The starting design is a 125-residue nanobody that sits against a largely helical surface of a cation transport ATPase from Eubacteriales, whose sequence here may be a single domain. All structures and effects described are predictions, and no binding measurements enter into them.

Target: MYQTTVNIEGMACGMCESHINDAIRRAFPAAKKVSSSRRKKTSVFYTEEPVDPSDIQAVIEASGYHYLSSETACCEKKKGLFRRS

Starting nanobody: DVQLVESGGGLVNPGGSLRLSCAASGRTSAIFAIGWFRQAPGKEREFVVAINKDRILGDAVSLEGRFTISRDNAKNTVYLQINSLRPEDTAVYYCASGIPYGGSNRLRESDVNYWGQGTLVTVSS

Here is the predicted structure of the unmutated complex.
Amino acid sequence: MYQTTVNIEGMACGMCESHINDAIRRAFPAAKKVSSSRRKKTSVFYTEEPVDPSDIQAVIEASGYHYLSSETACCEKKKGLFRRS
Amino acid sequence: DVQLVESGGGLVNPGGSLRLSCAASGRTSAIFAIGWFRQAPGKEREFVVAINKDRILGDAVSLEGRFTISRDNAKNTVYLQINSLRPEDTAVYYCASGIPYGGSNRLRESDVNYWGQGTLVTVSS
Repeated sequence: MYQTTVNIEGMACGMCESHINDAIRRAFPAAKKVSSSRRKKTSVFYTEEPVDPSDIQAVIEASGYHYLSSETACCEKKKGLFRRS
Repeated sequence: DVQLVESGGGLVNPGGSLRLSCAASGRTSAIFAIGWFRQAPGKEREFVVAINKDRILGDAVSLEGRFTISRDNAKNTVYLQINSLRPEDTAVYYCASGIPYGGSNRLRESDVNYWGQGTLVTVSS
């Protein structure tokens, strides 16, 4: 599982987070846990395979926002398997 | 922003071929999928074919393999080769750039972010 963090400029309105989340989900249907933060100026999502940064840039830019950079790291979100109750 | 400029349209005889070009300029980093729509007289504009990197989007079976899309990344240009032209291929051909809905093998008009102005292809009889 890969975690991608996208640094984005231009999320100026209250609906921008939902708009970006929808654009990411539409373009990358395998993406999970898509979230965007206007305050942090980031979007985060998870995929089984890395997503090409140029595709990420195109989705963000075509949606009307400015792509700054992205970082993808191999990670395992071990929810449930290692949860201690 | 992104500008798309089509060229290569014209009048051709049935059975002939044309190569349309779409030159992209401006914020080309906003281009995800790029390709072609067409609008025949009296009909709604319809999707023809598009390309994202080297992945082709389109219903090649319905177009009987007569339409071939290619991309020259160095020139930010997309080409549409149309072979075995028929009178029903007469239309205004539009270059379009957009983001297909996930899992889709086509662009809908609502998926398009940038349109060209169109180039006319006329197939005489």

Numbering is sequential along each chain and follows no antibody scheme. In CDR1, R27 forms a salt bridge with target E61, S29 and A30 rest on target Q57 and E61, and F32 lies across target D55, A58 and V59. In CDR2, K53 pairs with target D52 and D55 and hydrogen-bonds to S54. In CDR3, I99 packs against target A27, V59 and A62, while Y101, the G102 backbone and D111 gather around target R26, with the like-charged R108 close by. This design is the first lead, and all changes are to the binder.

Round 1 makes F32L+I99W, replacing the residues that cover target D55, A58 and V59 and target A27, V59 and A62, respectively. The binder with both changes is predicted to underperform the current lead by a wide margin. It has no reliable docked position. Leucine may cover too little of this mostly nonpolar patch, or tryptophan may crowd it, but the two effects cannot be separated.

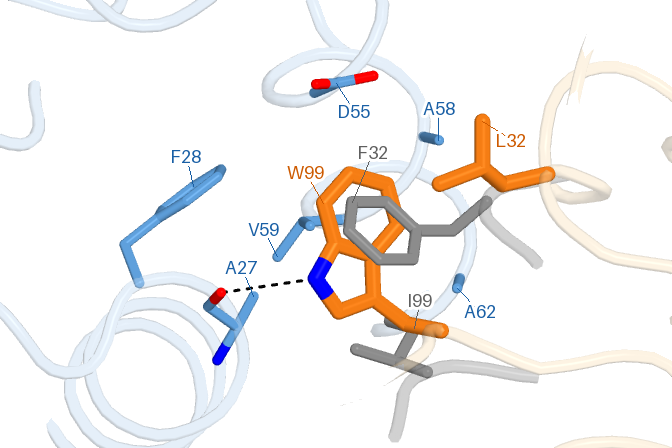
F32L+I99W near target A27, F28, D55, A58, V59 and A62, with old side chains gray, new ones orange and target residues blue. In every panel, a dashed line is a polar contact in that particular model; a bond that most other predictions lack is treated as absent in the text.

Round 2 tries A30S+N113D, where A30 rests on target E61 and N113, in CDR3, grazes target A62. Against the current lead, predicted binding is far weaker. The variant does not settle into a credible complex. An added negative charge may be unwelcome near the acidic E61, though the serine could also be responsible.

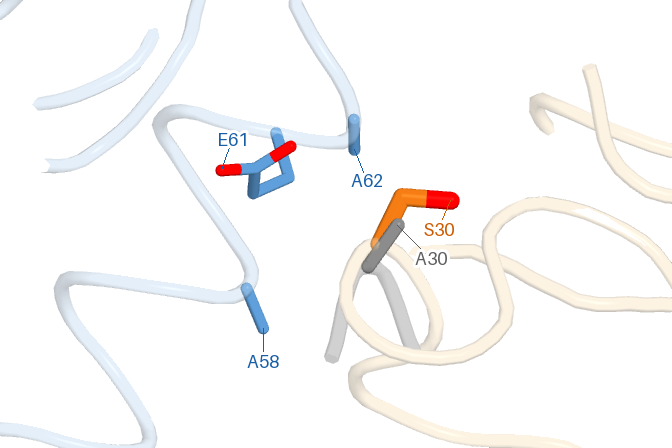
A30S beside target A58, E61 and A62.

Round 3 introduces S29Q+S110K. S29 lies against target Q57, and S110, in CDR3, has no lasting contact. With these changes, the binder may well bind more avidly in the model, and it becomes the current lead. Q29 still packs on Q57 and adds a backbone-to-backbone hydrogen bond with target A58, while K110 stays out of contact. The longer side chain may seat CDR1 better along the helix, although this round alone cannot divide the credit.

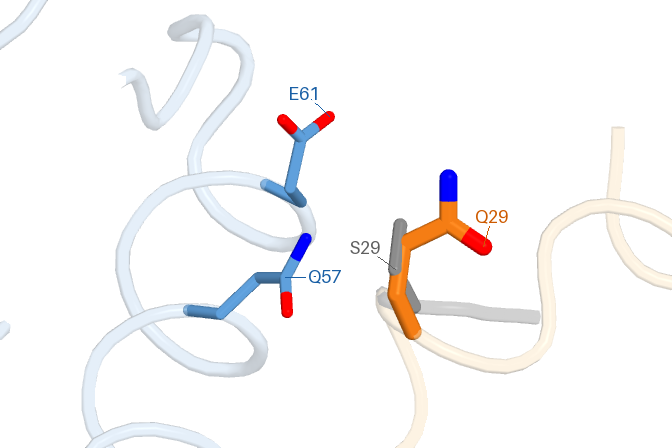
S29Q beside target Q57 and E61.

Round 4 turns to I31R+Y101T. I31, in CDR1, only brushes target A58, and Y101 leans on target R26. Relative to the current lead, predicted affinity is sharply lowered. No dependable pose emerges. Threonine lacks the broad aromatic face that suits an arginine, and a long charged residue at 31 may also disturb CDR1.

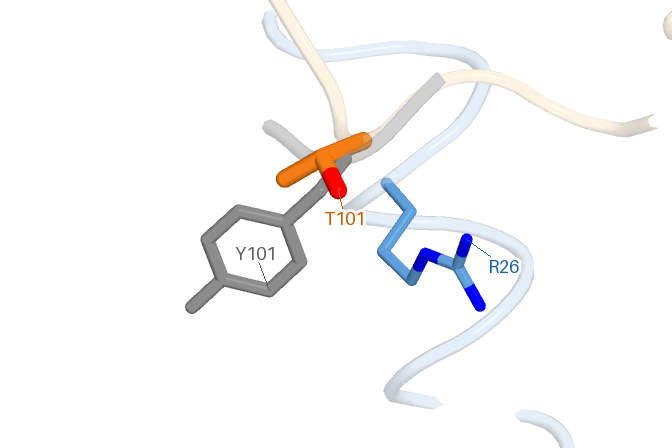
Y101T near target R26, with the variant laid onto the earlier design's pose.

Round 5 makes Q29M+A30W, at the CDR1 positions that touch target Q57 and A58, and target E61, respectively. This binder is expected to fall far short of the current lead. Its placement on the target is uncertain. Tryptophan may not fit where alanine sits close against the helix, and methionine gives up a polar amide at an exposed site.

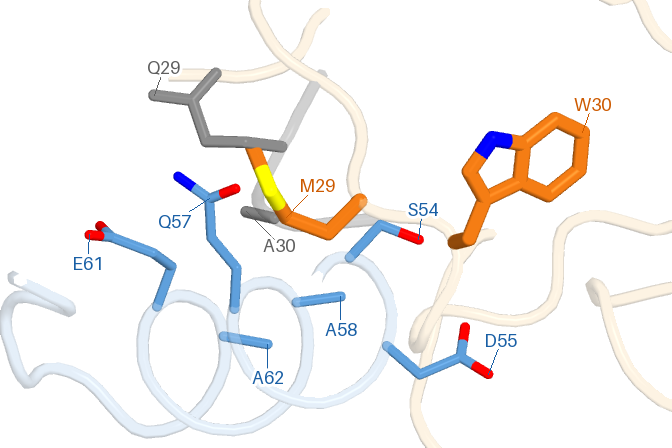
Q29M+A30W laid onto the earlier design's pose, among target S54, D55, Q57, A58, E61 and A62.

Round 6 tests Q29L+G103E. Q29 meets target Q57 and the A58 backbone, while G103, in CDR3, skims target R26 and P29. The computed result versus the current lead is much weaker binding. No convincing complex forms. Although glutamate could in principle pair with R26, the loop may need glycine's flexibility, or leucine may suit the polar Q57 poorly.

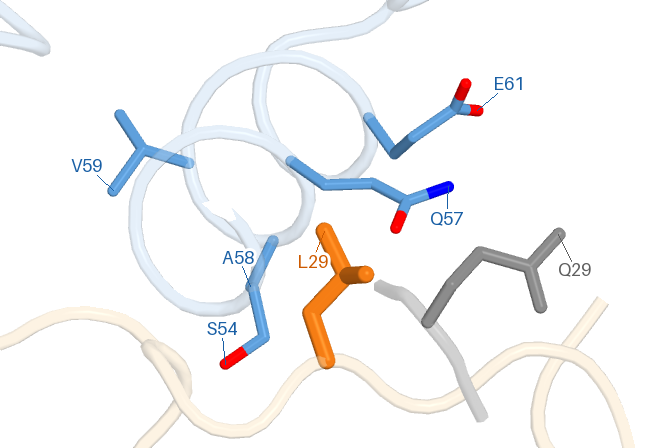
Q29L laid onto the earlier design's pose, near target S54, Q57, A58, V59 and E61.

Round 7 makes the single change N105S, at a CDR3 position with no steady hold on the target. With it, the binder is predicted to bind less avidly than the current lead. S105 makes no steady contact either, so the contacts do not explain the loss.

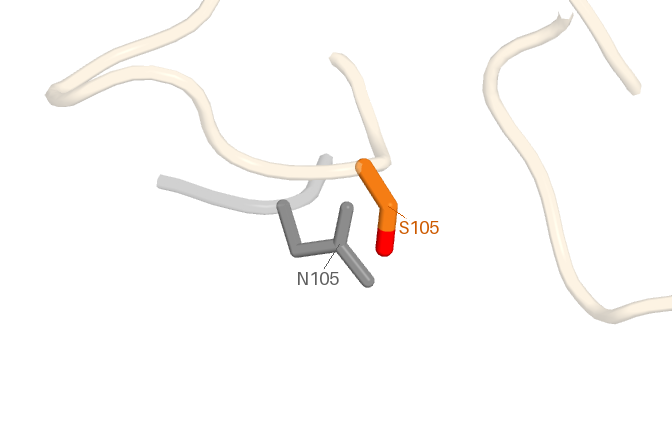
N105S, with no target residue close enough to be drawn.

Round 8 considers Q29S, which removes the glutamine that meets target Q57 and A58 while keeping K110. Modelled affinity is lowered relative to the current lead. Serine still touches Q57, but the backbone hydrogen bond to A58 is gone. This isolates a benefit of glutamine over serine. Since any residue here has that backbone, the side chain probably helps by positioning the loop.

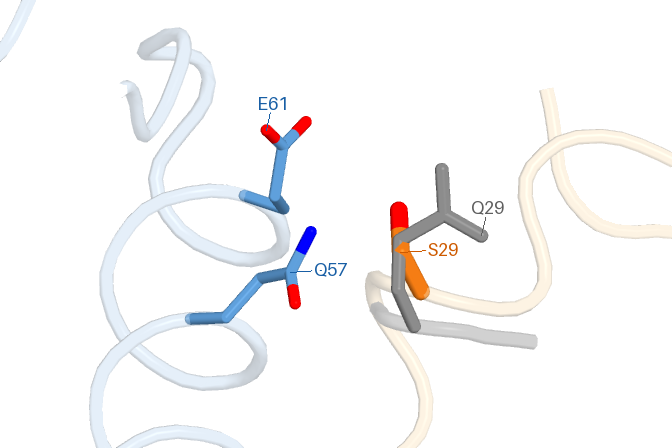
Q29S beside target Q57 and E61.

Round 9 brings N52Q+L57I into CDR2. Binder N52 only just reaches target D55, and binder L57 has no persistent contact. The binder with this pair is predicted to outbind the current lead, and it takes over. Q52 now hydrogen-bonds to D55, while I57 remains out of contact. Glutamine's extra methylene plausibly brings the amide within reach of the carboxylate, though a contribution from I57 cannot be excluded.

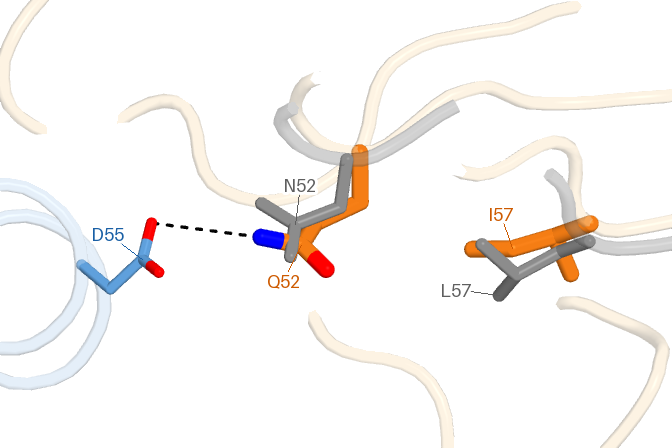
N52Q+L57I with target D55.

Round 10 applies N105S to the updated lead, in which N105 still has no stable target contact. Predicted binding is about equivalent, and the change is not kept. Serine again makes no stable contact. The loss in round 7 therefore seems to depend on the surrounding sequence or on variation between predictions.

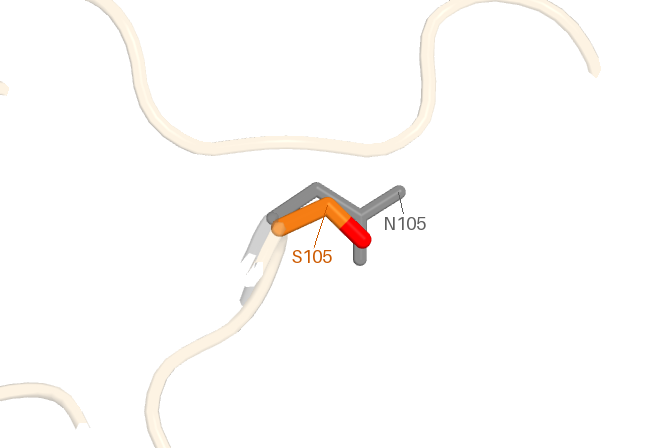
N105S, again with no target residue near enough to show.

Round 11 makes I99P, replacing the side chain that sits among target A27, V59 and A62. With proline, the binder is expected to bind far less avidly than the current lead. It finds no trustworthy pose. Proline offers less nonpolar reach, lacks a backbone NH and restricts the start of CDR3, any of which could unseat the loop.

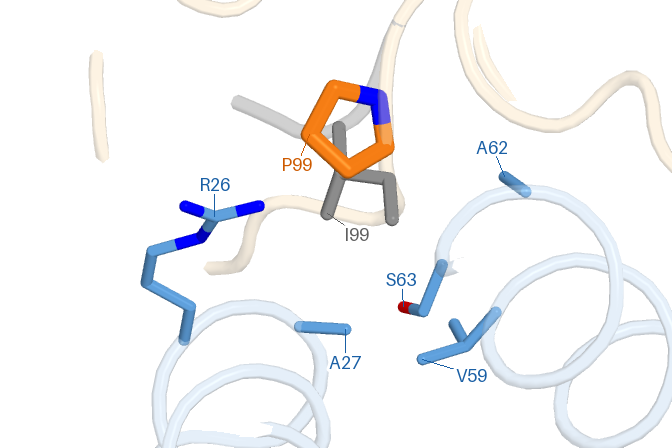
I99P laid onto the earlier design's pose, near target R26, A27, V59, A62 and S63.

Round 12 considers I99T, at the same position over target A27, V59 and A62. Computed affinity is greatly lowered relative to the current lead. T99 keeps only the contact with A27, and binder F32 loses the packing it has in the lead against target F28. Threonine is branched like isoleucine but shorter and polar. Together with the proline result, this suggests that the site needs a full hydrophobic side chain, which may also support F32.

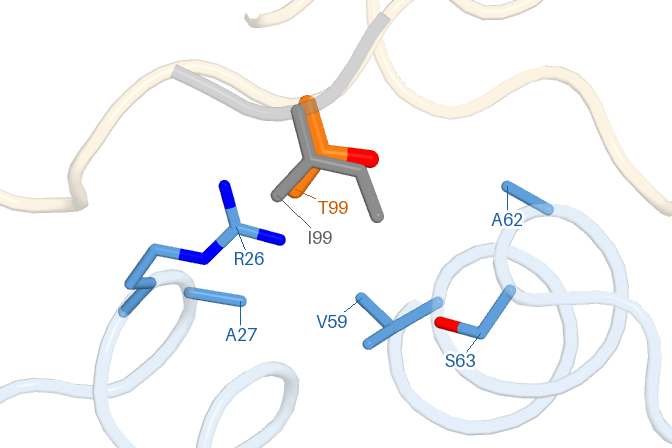
I99T among target R26, A27, V59, A62 and S63.

Round 13 pairs F32L+P100D. In the current lead, F32 spans target A27, F28, D55, A58 and V59, while P100, in CDR3, lightly touches target R26. This binder is predicted to underperform the lead badly. Its docking is unresolved. Both variants carrying F32L fare poorly, which fits a need for the aromatic ring. Each includes another change, however, and losing proline here could loosen CDR3.

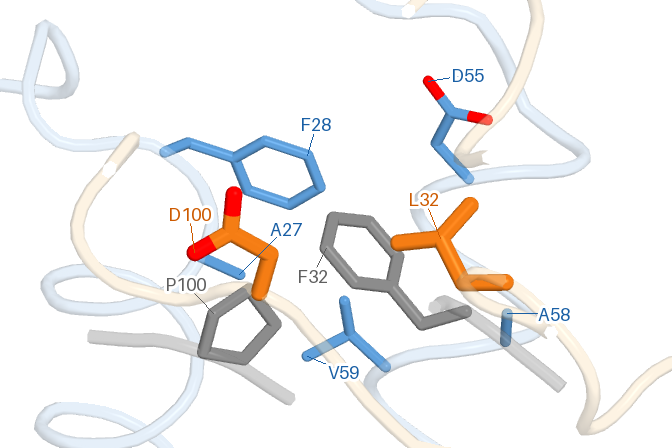
F32L+P100D with target A27, F28, D55, A58 and V59.

Round 14 makes L107F, at a CDR3 position that does not steadily touch the target. Against the current lead, predicted binding is far stronger, and this variant becomes the lead. F107 makes no steady contact itself, but binder D111 now packs against target R26, its salt-bridge partner. The effect appears indirect: the larger ring may brace CDR3 within the nanobody and bring D111 closer.

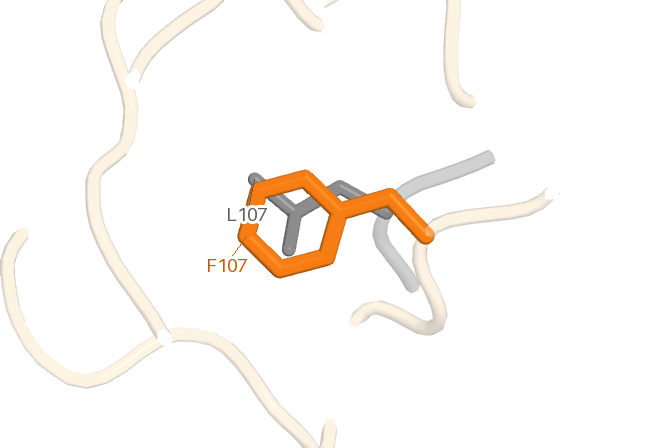
L107F, with no target residue close enough to be drawn.

Round 15 tries Q52R, replacing the glutamine that hydrogen-bonds to target D55. With arginine, the binder may well bind less avidly than the current lead, according to the prediction. R52 forms a salt bridge with D55, but binder D111 loses its packing on target R26. Binder K53 already pairs with D55, so a second bulky cation may add little while shifting the pose.

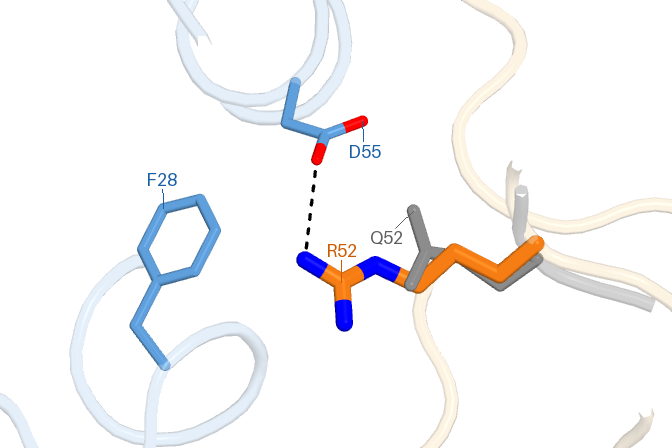
Q52R near target F28 and D55.

Round 16 considers I31Y+N113S. I31 makes only glancing contact with target A58, whereas N113 in the current lead packs on target A62 and hydrogen-bonds to its backbone. Predicted affinity is steeply lowered relative to that lead. No well-defined complex results. Serine may be too short to keep the hydrogen bond, or tyrosine too large at 31.

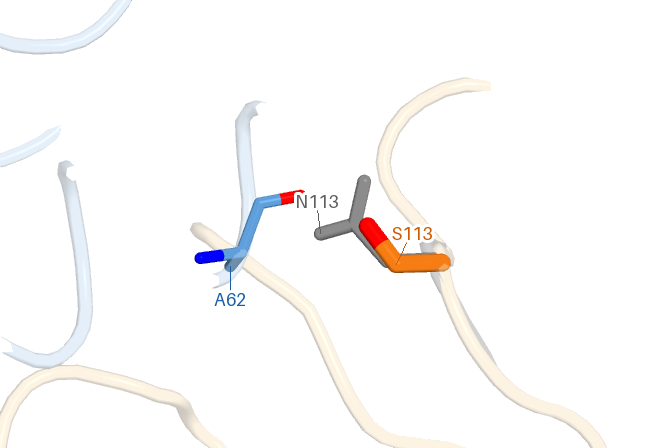
N113S laid onto the earlier design's pose, beside target A62.

The best design overall is the round 14 lead, which carries S29Q+N52Q+L57I+L107F+S110K. It is predicted to bind far more strongly than the starting design, with a confidently modelled interface.

Final nanobody: DVQLVESGGGLVNPGGSLRLSCAASGRTQAIFAIGWFRQAPGKEREFVVAIQKDRIIGDAVSLEGRFTISRDNAKNTVYLQINSLRPEDTAVYYCASGIPYGGSNRFREKDVNYWGQGTLVTVSS

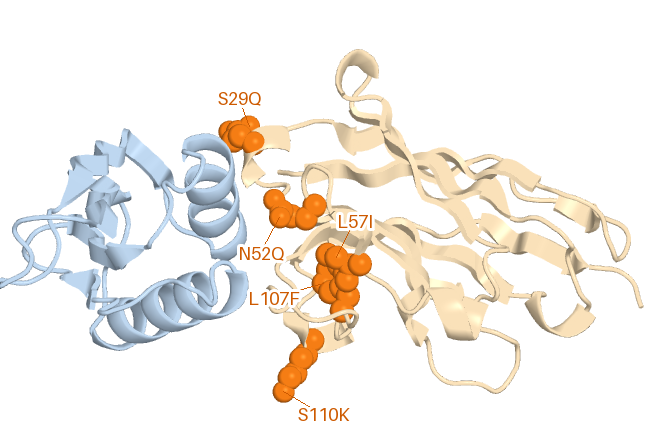
The whole final complex, with the target pale blue, the binder pale orange and side chains that differ from the start as orange spheres.

The predictions favor a binder that fills the nonpolar patch around target A27, F28, A58, V59 and A62 with I99 and F32. The evidence is firmest for isoleucine at 99, where proline and threonine each cause a large predicted loss. The case for phenylalanine at 32 rests on its broad contacts and on paired changes.

Around that patch, the favored residues match the target's charges. Target R26 is held by the Y101 ring, the D111 carboxylate and the backbones of I99 and G102. Target D52 and D55 take K53, with a neutral glutamine at binder position 52 preferred to arginine. Along the same helix, binder R27 pairs with E61, the small A30 fits beside it, and N113 reaches the A62 backbone. Glutamine is preferred to serine at binder position 29, packing on target Q57, although its backbone bond to A58 is not evident in the final model. Away from direct contact, phenylalanine at 107 is favored, probably for how it supports CDR3, while I57 and K110 have no separately established benefit.

The predictions argue against a shorter or polar residue at 99 and an extra positive charge at 52. More tentatively, because these changes come only in pairs, they discourage nonpolar residues at 29, bulk at 30 or 31, acids at 100, 103 or 113, and the loss of the rings at 32 and 101.